Mutations in a minibinder against a Streptomyces SH3 domain-containing protein

The target was an SH3 domain-containing protein from Streptomyces.

Target sequence: MRMFRKIAVAGTAAAVSTVLFAGTALAAPSYAEGLVVSSSGVKVRANATTTSRVVGSLGPWEKVRLSCQVQAKWVEGNNIWYRLHGQPGWVSARYVHNYTVVEWC

Starting binder: QLSEEEERKQFRKWIKKQEKKDPAFRKFAKEHPEDLERIFRNVRENRQKPILYLGNGPGPYFVPFRLPDLER

All structures and outcomes described here were computed, and none was measured in an experiment.

Step 1. The mutations D22N, F25Y, I39L and L54A were together predicted to impair binding severely. In the starting design, the binder's loop residue Asp22 lay against target Ser39 and hydrogen-bonded to target Trp61. Binder Phe25, in helix 2, also rested on that tryptophan, while Ile39, in helix 3, met target Tyr99. Leu54, in a binder loop, had no lasting partner. The variant could not be placed reliably on the target. Altering two partners of the tryptophan at once may have been costly, but no single mutation could be blamed. The starting design remained the running best.

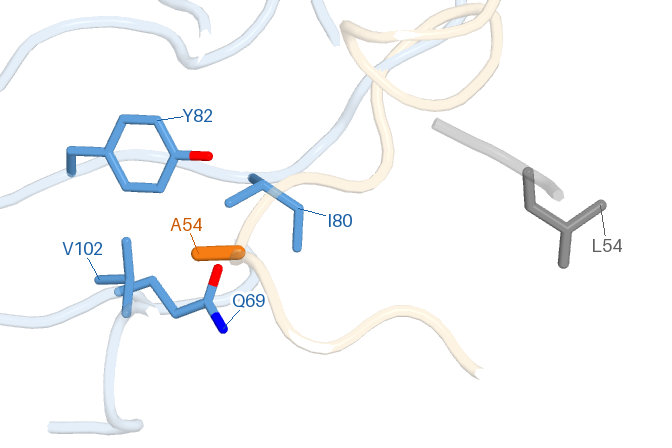
L54A is shown near target Gln69, Ile80 and Tyr82, with the variant laid onto the earlier pose, the old side chain gray, the new one orange and target residues blue. Throughout, dashed lines are the polar contacts of just the one model drawn; the discussion ignores those that don't recur across predictions.

Step 2. Four loop mutations, G55Q, N56Q, F62R and V63P, left predicted binding about the same. Binder Asn56 had grazed a target patch including Asn78, Tyr82 and Arg94, and binder Phe62 had brushed target His97. None of the four new residues held a contact. The binder shifted, bringing its Arg72 near the like charge of target Arg94. The faint contacts that were lost probably contributed little, and the mutations were not kept.

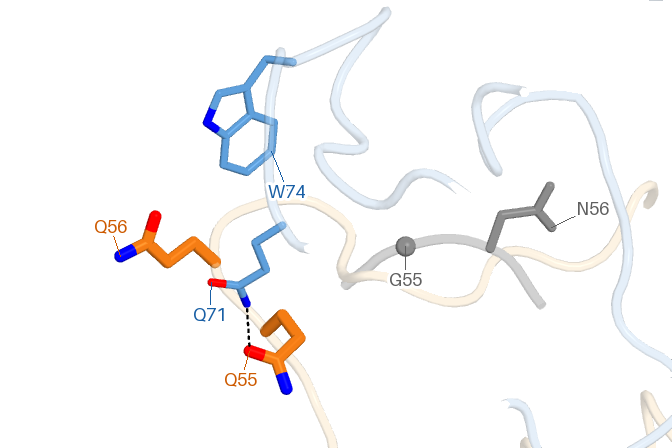
N56Q and G55Q appear near target Gln71 and Trp74, with the old binder laid onto the new pose.

Step 3. The calculation was largely indifferent to N42D with L54E. Binder Asn42, in helix 3, had packed against and hydrogen-bonded to target His97, and also bonded to the backbone of target Asn98 and Tyr99. Aspartate kept the histidine contacts but lost the backbone bonds, plausibly because it lacks the amide's hydrogen-bond donor. In the shifted pose, binder Arg38 gave up its salt bridge to target Glu33 and bonded to the backbone of target Tyr99, which may have partly compensated. Binder Glu54 found no partner, and the running best was unchanged.

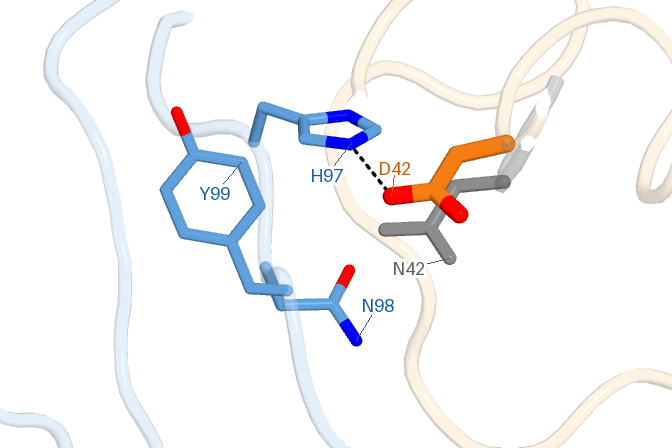
N42D is shown beside target His97, Asn98 and Tyr99.

Step 4. A variant carrying A24R and R38E was expected to be a much weaker binder, and it was dropped. Binder Ala24, in helix 2, had only skimmed target Pro60 and Trp61, whereas binder Arg38, in helix 3, had paired with target Glu33 and leaned on target Tyr99. No trustworthy pose emerged. Facing one glutamate with another was a likely cause, although the bulky arginine at position 24 could also have interfered.

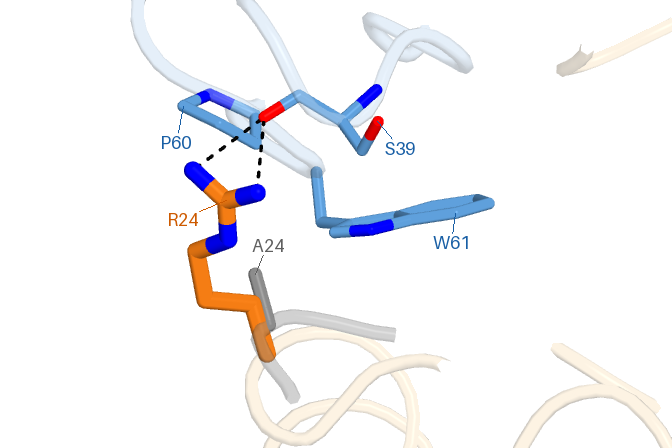
A24R is shown with target Ser39, Pro60 and Trp61.

Step 5. N42S and F62R were predicted to improve binding, and both entered the running best. Binder Ser42 kept the hydrogen bond to target His97 while shedding the asparagine's other contacts, and binder Arg62 lost the phenylalanine's light touch on that histidine. As the binder resettled, its Ile39 reached target Leu35, its Tyr61 met target Val37, and its Pro58 backbone bonded to target Arg94. A smaller side chain at position 42 may have let helix 3 sit more snugly, though the serine was never tried alone.

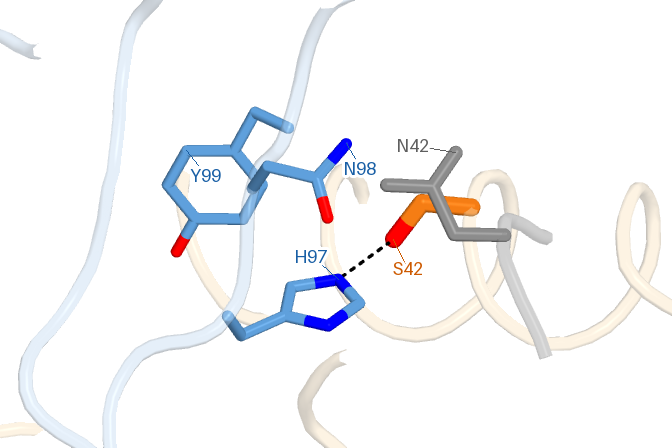
N42S is shown next to target His97, Asn98 and Tyr99.

Step 6. With I39L and L54Q, the design was about level with the running best by the score. Binder Ile39 had contacted target Leu35 and Tyr99, but leucine lay against target His97 instead. Binder Leu54, by now resting on target Val37 and Trp61, lost both as glutamine. The new pose also sacrificed the Pro58 and Tyr61 contacts gained in step 5, while binder Trp14, Val43 and Leu70 picked up target Trp61, His97 and Val37, respectively. Gains and losses apparently balanced, and neither mutation was retained.

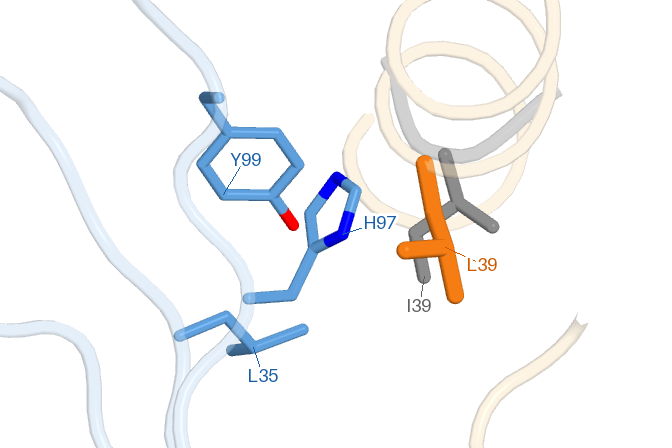
I39L is shown among target Leu35, His97 and Tyr99.

Step 7. The calculation strongly disfavored the combination of F28G, I39T, S42R and Y61F. Binder Phe28, in helix 2, had covered target Leu35 and Trp61, and the binder's loop residue Tyr61 had lain on target Val37 and Trp61. The variant had no dependable pose. Glycine removed an aromatic ring and tends to loosen helices, threonine offered less nonpolar surface to target Leu35 and Tyr99, and arginine might have crowded target His97. Any of these could have mattered, and all four mutations were discarded.

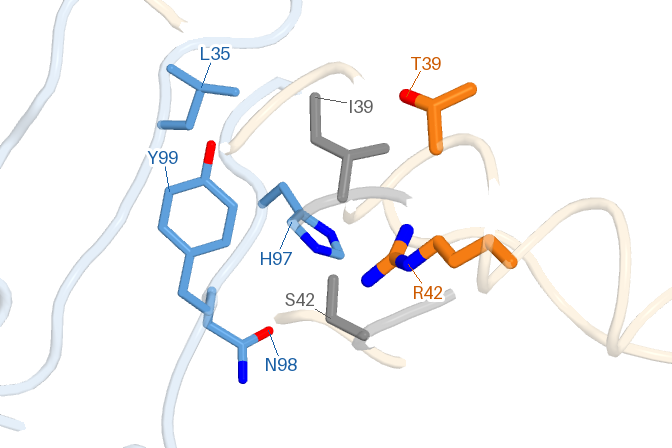
S42R and I39T appear near target Leu35, His97 and Tyr99, with the variant laid onto the earlier pose.

Step 8. F28W with E34A was far inferior by the score and was not kept. Binder Glu34, in helix 3, had made only glancing contact with target Lys63, whereas binder Phe28 had been seated on target Leu35 and Trp61. The variant's placement was too uncertain to show new contacts. One reading was that the larger indole did not fit the phenyl ring's space, but an effect of the lost charge could not be excluded.

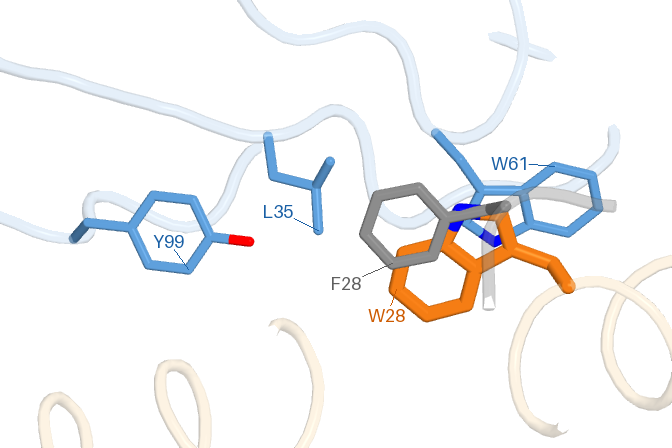
F28W is shown with target Leu35, Trp61 and Tyr99.

Step 9. Together, A24S, R38K, S42A and N56V were predicted to impair binding greatly. Binder Ser24 only brushed target Pro60, where alanine had by now been packing. Binder Lys38 stayed on target Tyr99 but made no salt bridge to target Glu33, and binder Ala42 could not hydrogen-bond to target His97. Binder position 56 exchanged a backbone bond to target Asn78 for packing on that histidine, which binder Phe65 also reached as the pose moved. The Pro58 and Tyr61 contacts from step 5 disappeared. The added packing seemingly could not replace the lost polar interactions, and the running best stood.

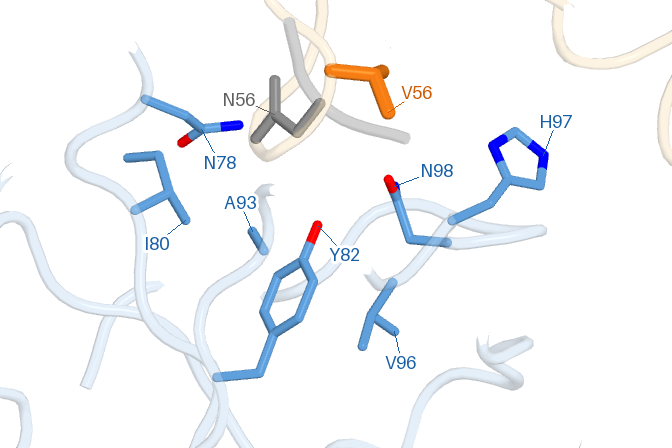
N56V is shown near target Asn78, Tyr82, Val96 and His97.

Step 10. The loop mutations P58G and F65K were favored by the calculation and carried forward. Neither new residue held a contact, and the backbone bond from binder position 58 to target Arg94 was lost. The pose changed so that binder Trp14, in helix 1, lay on target Trp61 and binder Pro60 on target His97, while binder Tyr61 left target Val37. The benefit therefore looked indirect. Glycine may have freed the loop to rearrange, or lysine may have suited a position away from the interface better than phenylalanine.

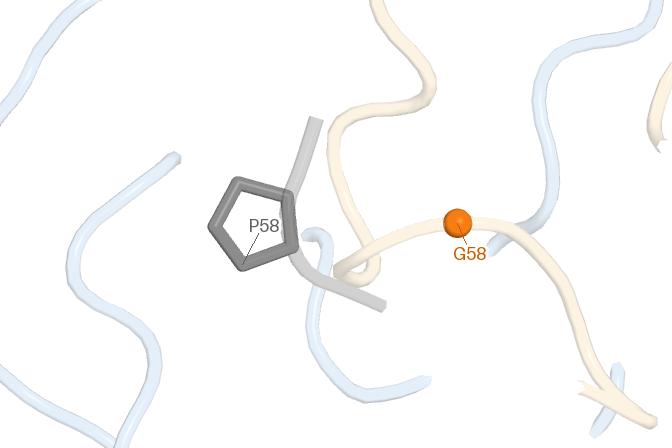
P58G is shown with the old binder laid onto the new pose and no target residue close enough to draw.

Step 11. F28Y and N56L were expected to give a far weaker binder. Binder Phe28 had still occupied target Leu35 and Trp61, and binder Asn56 had loosely bordered the target patch around Asn78, Val96 and His97. No convincing complex was obtained. Tyrosine's hydroxyl may have been unwelcome at a nonpolar contact, although the loop leucine could have shared the blame. Neither mutation was adopted.

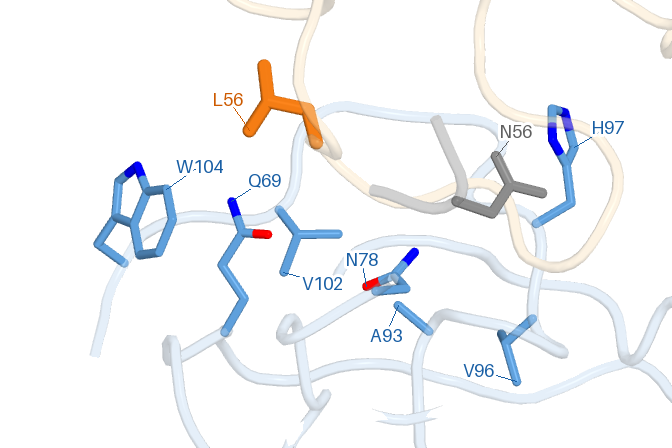
N56L appears near target Asn78, Val96 and His97, with the variant laid onto the earlier pose.

Step 12. The pair F28E and S42R was heavily disfavored by the calculation and set aside. The binding mode became uncertain, leaving only the earlier contacts as a guide. Glutamate put a charge where the binder's phenyl ring had covered target Leu35 and Trp61. Arginine replaced a compact serine that bonded to target His97 and now also touched target Tyr99. Both were plausible mismatches, one of polarity and one of size.

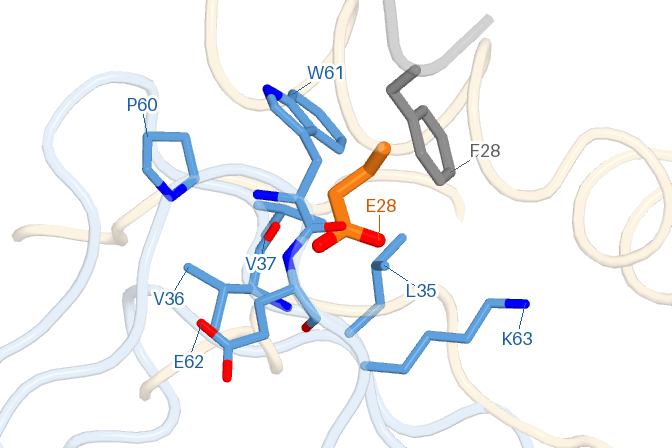
F28E appears near target Leu35, Val37 and Trp61, with the variant laid onto the earlier pose.

Step 13. R38I combined with S42A was predicted to impair binding sharply. Isoleucine could not reproduce the binder's salt bridge to target Glu33, nor alanine its hydrogen bond to target His97, and the variant found no reliable position. The same two interactions had vanished in step 9, which suggested that at least one helped anchor helix 3. The running best did not change.

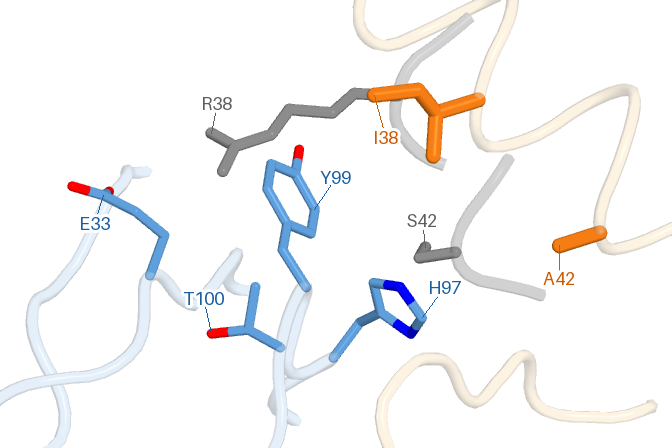
R38I and S42A are shown with target Glu33, His97 and Tyr99.

Step 14. A design with A24H, K27R, P50G and R66A was superior by the score and became the running best. Binder His24 lay against target Pro60 as alanine had, perhaps offering it a broader surface. Binder position 27, in helix 2, and loop positions 50 and 66 had no persistent contacts before or after. Elsewhere, binder Asn46 gained a hydrogen bond to target Asn98, and binder Tyr53 settled on target Ile80. A flexible glycine just after helix 3 might have allowed these contacts, but the four effects were not separated.

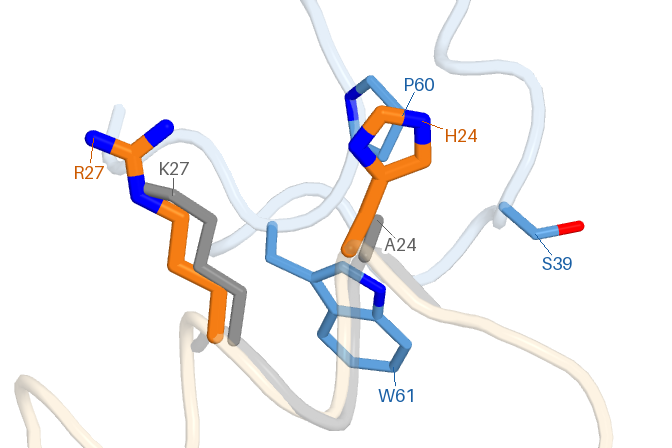
A24H and K27R are shown near target Ser39, Pro60 and Trp61.

Step 15. Introducing F25Y, F28Y, D35I and N46W was expected to make a much weaker binder. Both of the binder's phenylalanines had rested on target Trp61. In helix 3, binder Asp35 had formed a salt bridge with target Lys63 and a hydrogen bond with target Tyr99, while binder Asn46 had bonded to target Asn98. The variant could not be positioned with confidence. Adding hydroxyls at nonpolar contacts while putting hydrophobic side chains at polar ones probably spoiled the match, and the set was rejected.

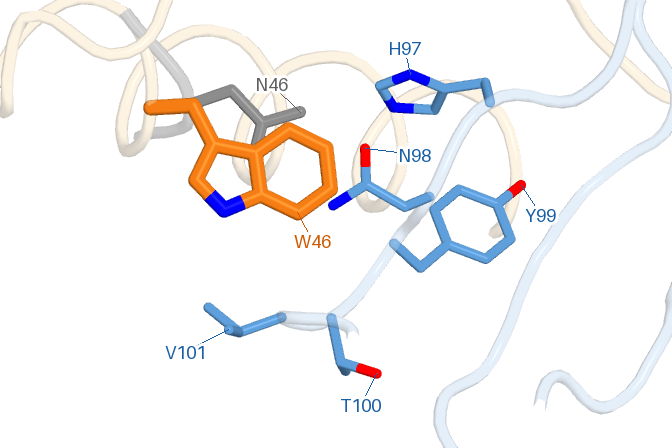
N46W appears near target His97, Asn98 and Val101, with the variant laid onto the earlier pose.

Step 16. I39L with V63P was disfavored by the calculation, so the running best was retained. Binder Leu39 kept target Tyr99 but traded target Leu35 for His97, and binder position 63 remained out of contact. As the pose shifted, binder Val43 reached target His97 and binder Pro60 left target Val37. Leucine had also missed target Leu35 in step 6, hinting that isoleucine's branching fitted better, though that earlier variant had shown no clear penalty.

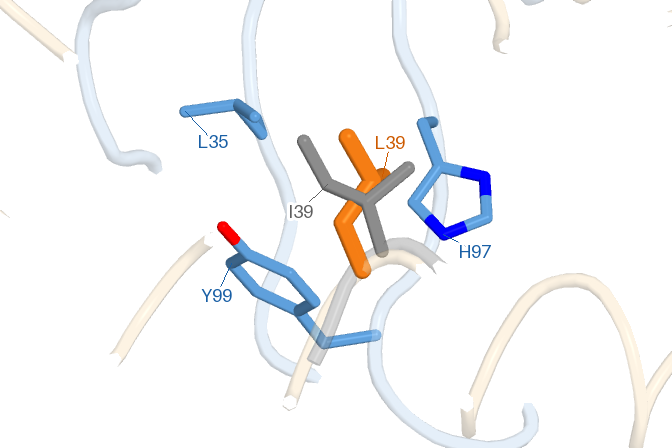
I39L is shown beside target Leu35, His97 and Tyr99.

Step 17. F25H, D35E, K49Y and Y53I produced a design that was far inferior by the score, and none was kept. Binder Lys49, in helix 3, had lain along target Val101, and the binder's loop residue Tyr53 had bonded to target Gln69 while covering target Ile80. No credible pose remained. Isoleucine lacked the tyrosine's hydroxyl, histidine offered target Trp61 a more polar ring, and glutamate may have been too long to engage both target Lys63 and Tyr99. Their separate costs were unknown.

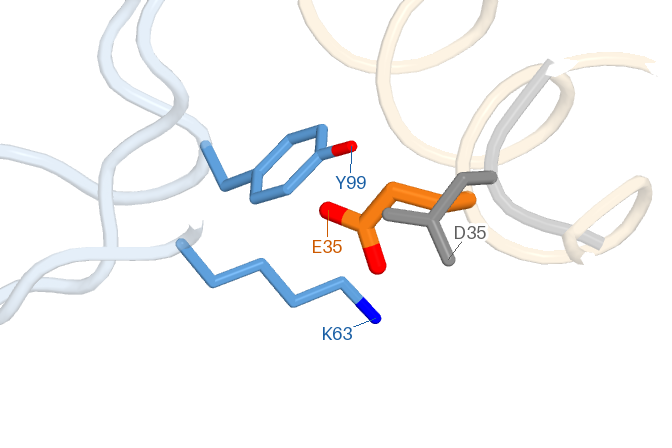
D35E appears beside target Lys63 and Tyr99, with the variant laid onto the earlier pose.

The overall best was the design from step 14, which carried A24H, K27R, N42S, P50G, P58G, F62R, F65K and R66A. It had a confidently modelled interface and was expected to be a far stronger binder than the starting design.

Final binder: QLSEEEERKQFRKWIKKQEKKDPHFRRFAKEHPEDLERIFRSVRENRQKGILYLGNGGGPYRVPKALPDLER

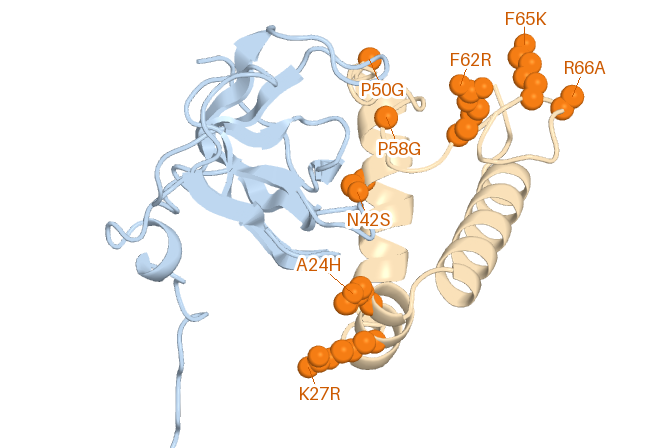
The whole final complex is shown with the target pale blue, the binder pale orange and the side chains that differ from the start as orange spheres.

The predictions favored a binder that covered target Trp61 and Leu35 with nonpolar side chains. Binder Trp14, Phe25 and Phe28 gathered around the tryptophan, Asp22 hydrogen-bonded to it, and Phe28 and Ile39 shared the leucine. Along helix 3 they favored matched polar partners: binder Asp35 for target Lys63 and Tyr99, Arg38 for target Glu33, a small hydrogen-bonding Ser42 for target His97, and Asn46 for target Asn98. Further contacts came from binder His24 on target Pro60, Lys49 on target Val101, Tyr53 on target Gln69 and Ile80, and the binder's Leu54 and Pro60 on target His97. Loop prolines gave way to glycine in two favored steps.

The calculation disfavored every variant that replaced binder Phe25, Phe28, Asp35 or Arg38, even conservatively, or put alanine or arginine at position 42, and leucine at position 39 never accompanied a gain. Because mutations always came in groups, these preferences were inferences, best supported where the pattern recurred, as at Phe28 and Arg38.